A tyrosine flanked by leucines and charged side chains marks a largely helical surface of the target, a GINS subunit domain-containing protein from a Candidatus Bathyarchaeota archaeon. A 76-residue minibinder is modeled against this surface and altered in rounds, each starting from the running best. All structures and effects on binding are computed estimates that have not been tested by experiment.

Target sequence: MQWKERVQKIGQITKLPENFYPKLRRYLKELKETASKKPEKMREYEKVIQLTRDIVNSRLKKIVSLASAPAQTEQILRNLTEEERFLYDRLYKLISEWRTQIIEYEEEGEE

Starting binder: QTTAKPEDFGEFLKEFAVAYLAEMFDDGDTVEEFVELLEKVVKEPKEDGDGEDLVERFLELLALAAAALRRERRRR

Structure prediction before any mutation:
């Protein structure tokens, strides 16, 4: 695999391996079960959980940024996993509707 | 039958480490250098036959790769 193509643009979201999140969830579940039986393994589980949060939070910020901008190219959207694309589509719709409500003559407090 | 095996976890841990580094370093040139160092670190430490804890090995490799990257940046 070519790392150059994955980090071609600074701040651009990169493509994850296929089924990354399902594999991650299964792996974390098994680590948690092992840690519940062996207290010395709890520190390892917690460290992996923190690394996972770092990945998820970093990608979440990028997804929110993409959803807040005008419609993205399919080239960029192809880098999202299925789970991330689902989130992007919903955020994009909500944010677009909110902007329309602010700009399109709705008065505050009118019901 | 579709349950993940230890070998599959080893392969996933490498993919996870690569994904982590790609997210934590936004500079494309820096990430490329780090990936090259990570690949060297991952290839070398296969001599420990008794340490079969994939999580502990993963965390050590990630820490070694991060430390090596810091040294390379300082020498620059």
């Amino acid at each position: 695999m070519q790392w150059k193509e994955r980090v071609q643009k600074i701040g651009q979201i990169t493509k994850l391996p296929e089924n990354f999140y399902p594999k991650l969830r299964r792996y974390l579940k098994e680590l948690k079960e092992t840690a519940s039986k062996k207290p010395e393994k709890m520190r390892e589980y917690e460290k992996v959980i923190q690394l996972t949060r770092d990945i998820v939070n970093s990608r979440l910020k990028k997804i929110v940024s993409l959803a807040s901008a005008p419609a993205q190219t399919e080239q960029i959207l192809r880098n999202l996993t299925e789970e991330e694309r689902f989130l992007y589509d919903r955020l994009y719709k909500l944010i677009s509707e909110w902007r329309t409500q602010i700009i399109e003559y709705e008065e505050e407090g009118e019901e | 039958q579709t349950t993940a095996k230890p070998e599959d976890f080893g392969e996933f841990l490498k993919e996870f480490a690569v994904a982590y580094l790609a997210e934590m370093f936004d500079d494309g040139d820096t990430v490329e250098e780090f990936v090259e160092l990570l690949e060297k670190v991952v290839k070398e430490p296969k001599e420990d036959g008794d340490g079969e804890d994939l999580v502990e090995r993963f965390l050590e490799l990630l820490a070694l790769a991060a430390a090596a990257l810091r040294r390379e940046r300082r020498r620059r």

Initially, the binder's first helix lays F9, F12 and L13 against that tyrosine, target Y27. Binder F16 meets target L24, L51, T52 and I55, while binder Y20 and E23 reach the polar stretch from target D54 to K62. The third helix lies along target E44, K47 and L51.

## Round 1: D50E

D50E leaves predicted binding essentially unchanged. Neither acid makes a steady target contact from this binder loop, and although binder E32 loses touch with target K4, there is no evident cost. The starting design remains the running best.

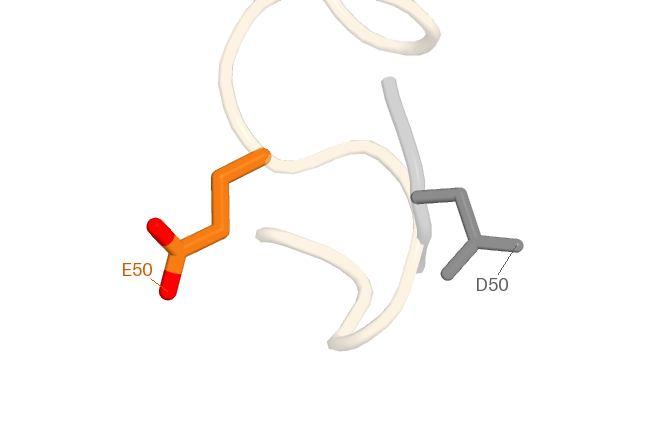
D50E is shown with no target residue near enough to draw; in the close-ups, old side chains are gray, new ones orange and target residues blue. Throughout, dashed lines are the polar contacts of just the one model drawn; only those that persist from model to model count as bonds in the text.

## Round 2: A22R/E56I

A22R/E56I is predicted to boost binding. Binder residue 22, in the first helix, only grazes target T14 as either alanine or arginine. In the third helix, E56 sits near the like charge of target E44, whereas I56 packs against E44, K47 and V48. The binder shifts, giving up contacts with target W3, K4 and V7, while its L59 reaches target L51 and its E60 forms a salt bridge with target K47.

Exchanging repulsion for nonpolar packing is a plausible explanation, though neither substitution is tested alone. Both are carried forward.

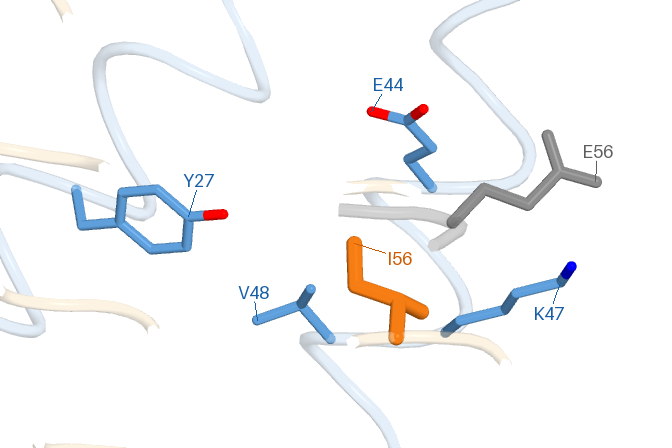
E56I is shown with target Y27, E44, K47 and V48, the old binder laid onto the new pose.

## Round 3: F16N

With F16N, predicted binding is far weaker. The binder's phenylalanine occupies a mostly nonpolar patch formed by target F20, L24, L51, T52 and I55, and the asparagine variant cannot be placed on the target with confidence. A small polar amide probably neither fills this space nor tolerates burial there. F16 stays.

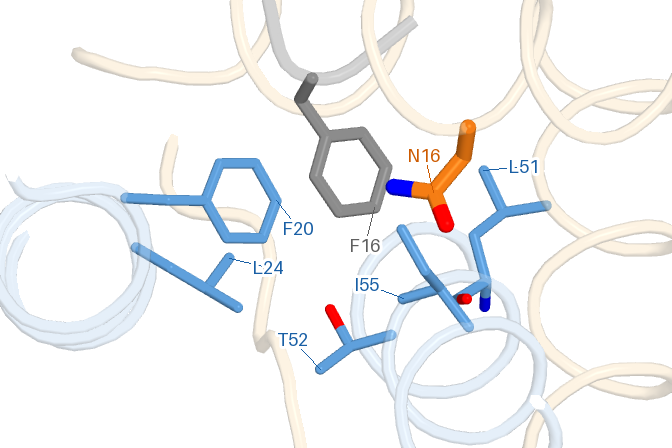
F16N is shown with target F20, L24, L51, T52 and I55, the variant laid onto the earlier pose.

## Round 4: E52D

E52D makes no appreciable difference to predicted binding. The glutamate, in the binder's third helix, only brushes target Y27, and the shorter aspartate has no steady partner. There appears to be little to lose, and the running best stands.

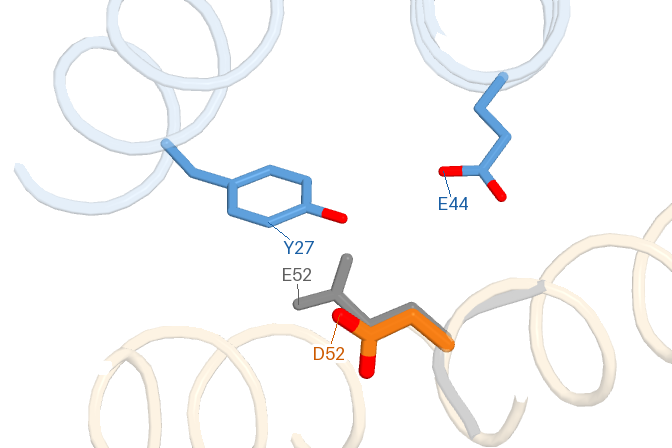
E52D is shown with target Y27 and E44.

## Round 5: L21V

The L21V variant is expected to be a stronger binder. Neither leucine nor valine at this first-helix position steadily touches the target, so the contacts do not explain the gain. V21 joins the running best.

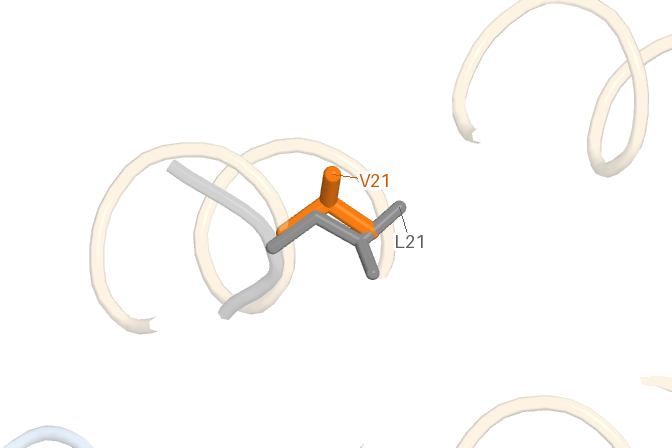
L21V is shown with no target residue close enough to draw.

## Round 6: D48R/I56R

D48R/I56R is predicted to diminish binding. Binder residue 48, in the second helix, has no steady target contact with either charge. At position 56, isoleucine's packing against target E44, K47 and V48 gives way to arginine's glancing contact with E44. The pose moves, and binder E60 loses its salt bridge to target K47. Lost packing is the likelier cause, but this round cannot separate the substitutions. Neither is kept.

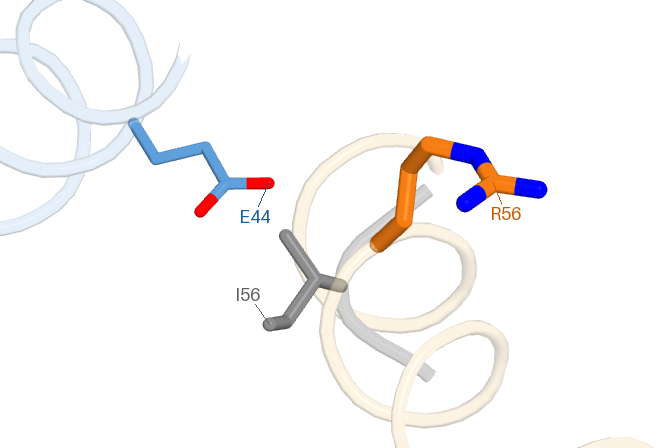
I56R is shown with target E44, the old binder laid onto the new pose.

## Round 7: I56R

Predicted binding is also weaker with I56R alone, so the preceding loss need not involve D48R. Arginine might seem a natural partner for target E44, yet it hardly touches that residue and leaves target K47 and V48 behind. Binder L59 moves from target L51 to E44, and binder L62 picks up L51. The site seems to prefer a compact hydrophobic group, which can lie against valine and the aliphatic stems of the charged residues. I56 is retained.

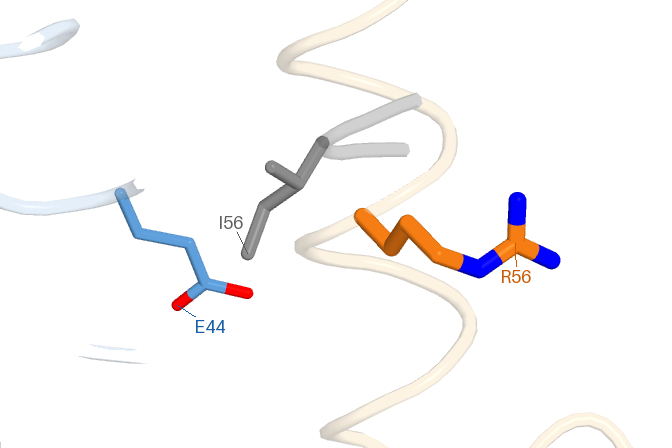
I56R is shown beside target E44, with the old binder superposed on the new pose.

## Round 8: F16L

F16L is expected to make a weaker binder. Where phenylalanine spans target F20, L24, L51 and T52, leucine reaches only F20, and binder E23 also loses its packing against target I55. Together with the larger predicted loss for asparagine, this suggests that position 16 needs both nonpolar character and the reach of a ring. The running best keeps F16.

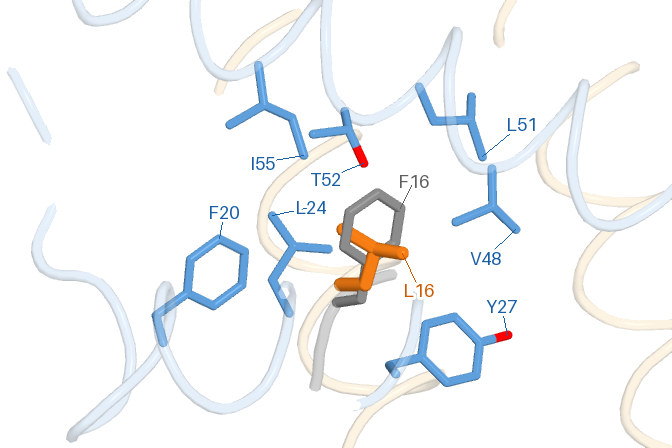
F16L is shown with target F20, L24, Y27, V48, L51, T52 and I55.

## Round 9: F9Q/D53E

Predicted binding holds level with F9Q/D53E. Glutamine in the binder's first helix preserves phenylalanine's packing against target Y27 and E30 and adds a hydrogen bond to E30. In the third helix, either acid at position 53 lies near the like charge of target E44. The ring at position 9 appears dispensable, although opposing effects of the two substitutions cannot be excluded. Neither is adopted.

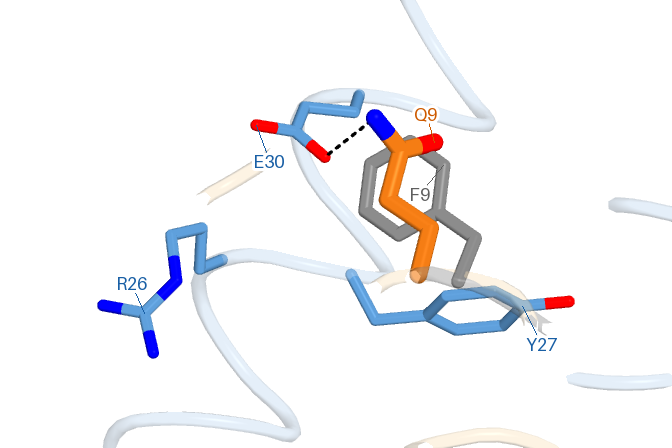
F9Q is shown with target R26, Y27 and E30.

## Round 10: E15Y/E23K

E15Y/E23K is predicted to diminish binding sharply. In the running best, binder E15 rests on target P17 and pairs with target K23. Binder E23 packs against target I55, S58 and R59, hydrogen-bonds to S58, and forms salt bridges with R59 and K62. The variant yields no reliable pose.

Tyrosine removes a complementary charge and lysine would bring a positive charge to a basic patch, so either could be responsible. Both glutamates stay.

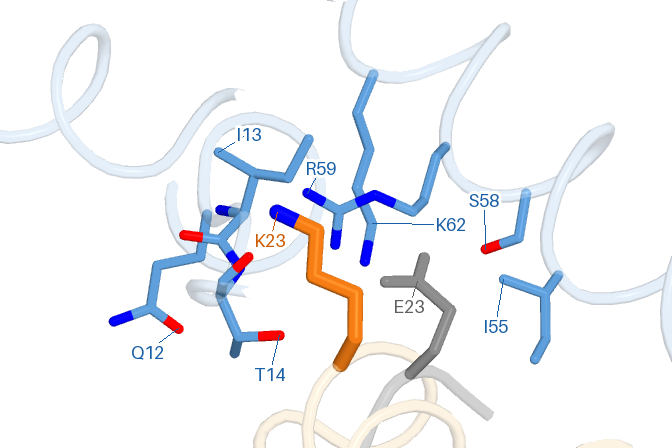
E23K is shown with target Q12, I13, T14, I55, S58, R59 and K62, the variant laid onto the earlier pose.

## Round 11: P45G

Predicted binding is stronger with P45G. This position in the binder's second helix has no steady target contact before or after, and the only new proximity, binder D50 to target E44, is between like charges. The contacts therefore offer no explanation, though glycine's greater backbone freedom may help the binder settle. G45 is carried forward.

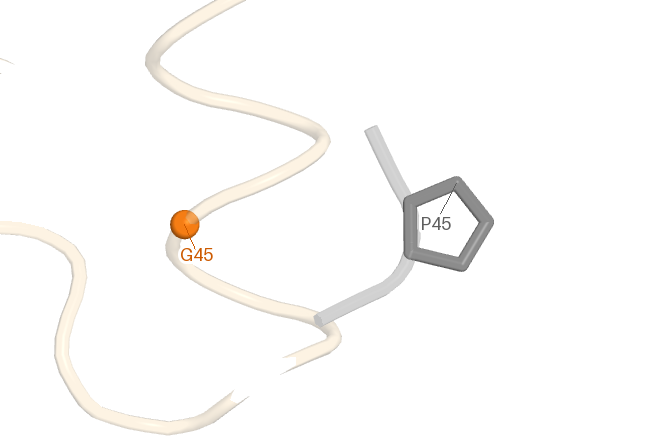
P45G is shown with the old binder laid onto the new pose and no target residue within drawing range.

## Round 12: F9R

F9R is predicted to boost binding. Phenylalanine packs against target Y27 and E30; arginine keeps Y27, releases E30 and hydrogen-bonds to target T34. Binder E52 also gains a hydrogen bond to Y27. Arginine's long stem can lie on the tyrosine while its tip reaches a polar partner. Since glutamine's bond to E30 brought no net gain alongside D53E, that extra reach may matter more than polarity alone. R9 enters the running best.

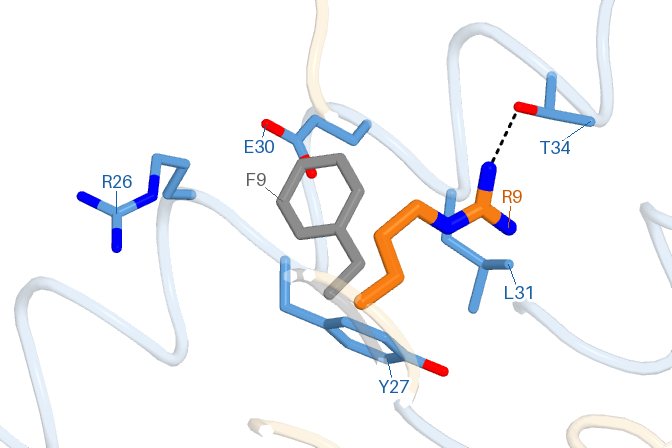
F9R is shown with target R26, Y27, E30, L31 and T34.

## Round 13: I56R

On this background, I56R is expected to give a much weaker binder. Isoleucine's packing against target E44, K47 and V48 disappears, and arginine finds no steady contact in its place. The pose shifts and binder E52 loses its hydrogen bond to target Y27. This supports the inference that I56 helps seat the third helix, and it is kept.

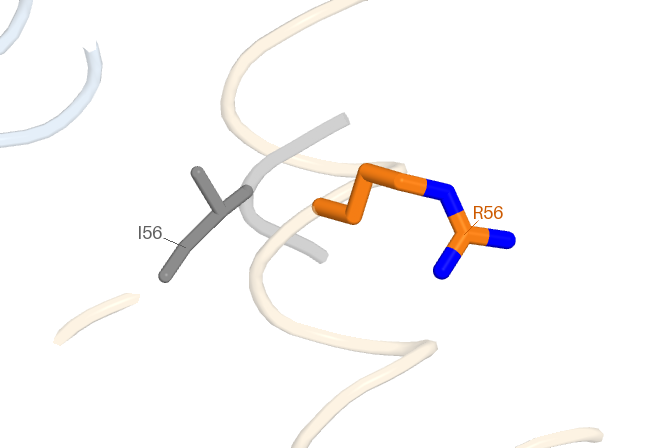
I56R is shown with the old binder laid onto the new pose and no target residue near enough to draw.

## Round 14: E52D

E52D again leaves predicted binding about where it was. The binder's glutamate now hydrogen-bonds to target Y27 and forms a salt bridge with target K41, while lying near the acidic E44; aspartate does none of this. Attraction and repulsion may cancel, or these contacts may simply be worth little. The bond to Y27 is thus a doubtful explanation for the gain with F9R. E52 remains.

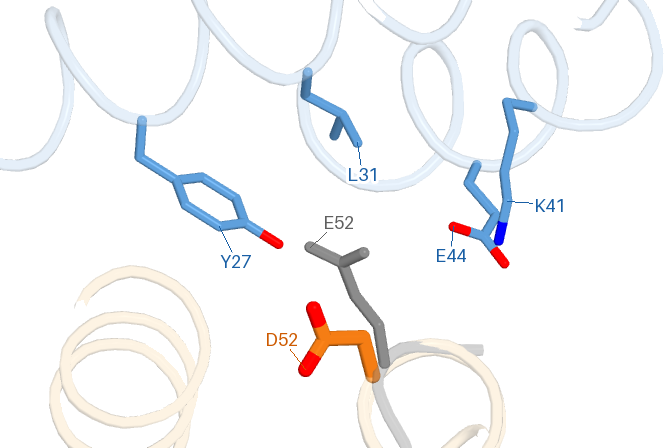
E52D is shown with target Y27, L31, K41 and E44.

## Round 15: E52D/V55P

Predicted binding is far weaker for E52D/V55P. Aspartate again forfeits the contacts of binder E52. Binder V55 has no steady target contact, and proline merely skims target Y27. The pose changes, however: binder I56 leaves target E44 and K47, while binder L59 gains E44 and V48 and binder L62 gains L51.

Because E52D alone is neutral on the same background, the loss points to proline, alone or in combination. Lacking a backbone amide hydrogen, it probably distorts the third helix just before I56. Both substitutions are discarded.

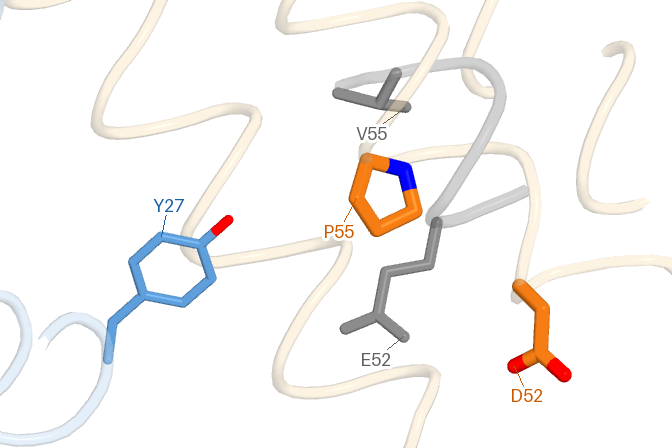
E52D/V55P is shown with target Y27, the old binder laid onto the new pose.

## Round 16: D26Q/A63E

The D26Q/A63E variant is expected to be a weaker binder. Binder D26, in a loop, has no steady partner, whereas glutamine hydrogen-bonds to the backbone of target G11. In the third helix, A63 makes only slight contact with target L51 and D54. Its glutamate replacement packs on L51 and bonds to target K47 and Q50, but also approaches the like charge of D54.

Binder F16 gains target V48, yet binder Y20 loses its hydrogen bond to D54 and binder E60 its salt bridge to K47. The new interactions may come at the expense of better ones, though neither substitution can be singled out. The running best is unchanged.

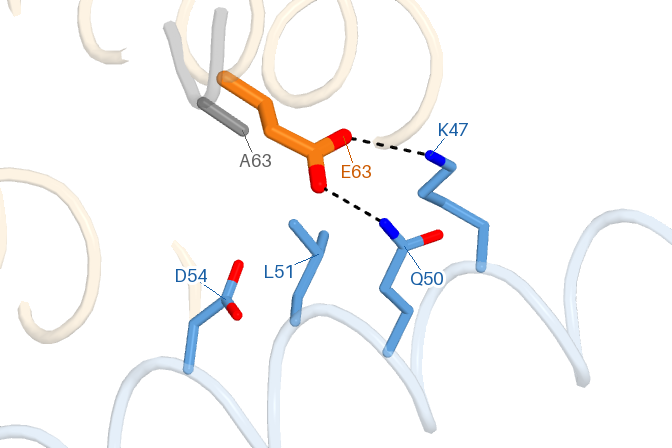
A63E is shown with target K47, Q50, L51 and D54.

## Round 17: K40R

K40R has no clear effect on predicted binding. It preserves the positive charge at a position in the binder's second helix where neither side chain steadily meets the target. K40 stays.

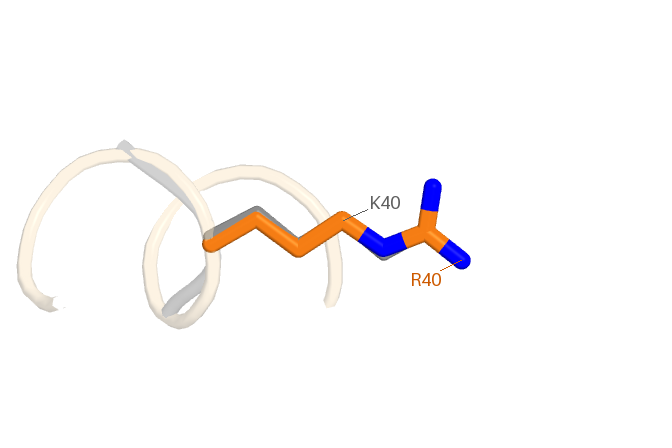
K40R is shown with no target residue close enough to draw.

## Round 18: L54A

Predicted binding is much the same with L54A. Although binder residue 54 belongs to the third helix, it makes no steady target contact as leucine or alanine, so trimming it removes no interface packing. The substitution is not adopted.

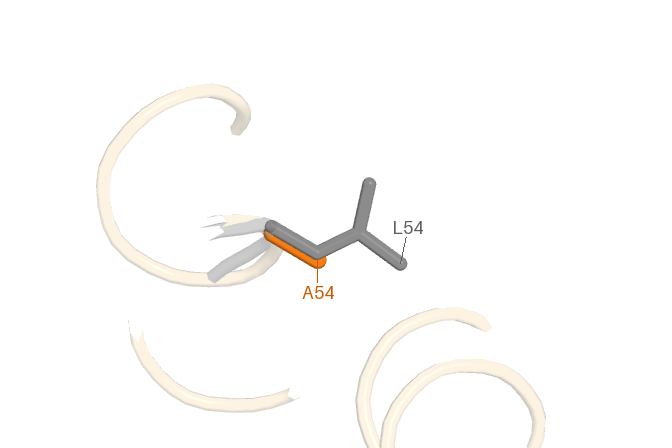
L54A is shown with no target residue in drawing range.

## The resulting design and the preferences of the site

The overall best is the design from round 12, carrying F9R/L21V/A22R/P45G/E56I. Its interface is modeled with confidence, and its predicted binding is far stronger than that of the starting design.

Final binder: QTTAKPEDRGEFLKEFAVAYVREMFDDGDTVEEFVELLEKVVKEGKEDGDGEDLVIRFLELLALAAAALRRERRRR

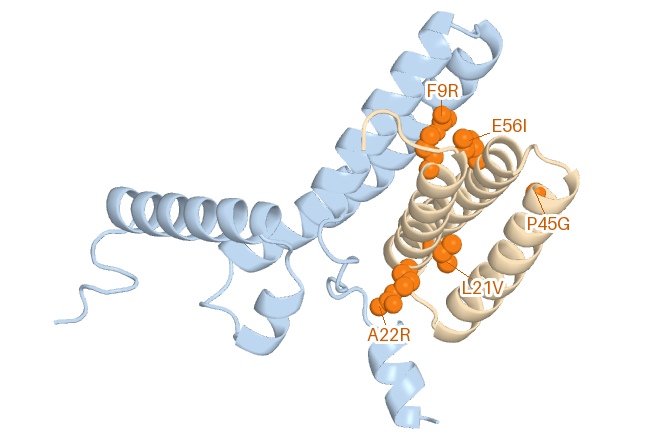
The final complex is shown with the target pale blue, the binder pale orange and side chains that differ from the start as orange spheres.

The predictions favor a hydrophobic core on the binder's first helix, with a large aromatic residue at position 16 against target F20, L24, L51, T52 and I55. Binder F12, L13, A19 and Y20 surround it, although their own preferences are untested. At the rim, arginine is favored at position 9, lying on target Y27 and reaching T34. Acids at binder positions 15 and 23 complement target K23 and R59/K62 respectively, though they are tested only together.

On the third helix, the predictions favor a branched hydrophobic residue at position 56 against target E44, K47 and V48, accompanied by L59 on target L51 and E60 paired with target K47. V21 and G45 are also favored, for reasons the contacts do not reveal. They argue against a smaller or polar residue at 16, arginine at 56, replacing both first-helix acids at 15 and 23, proline at 55, and added polar contacts that displace established ones.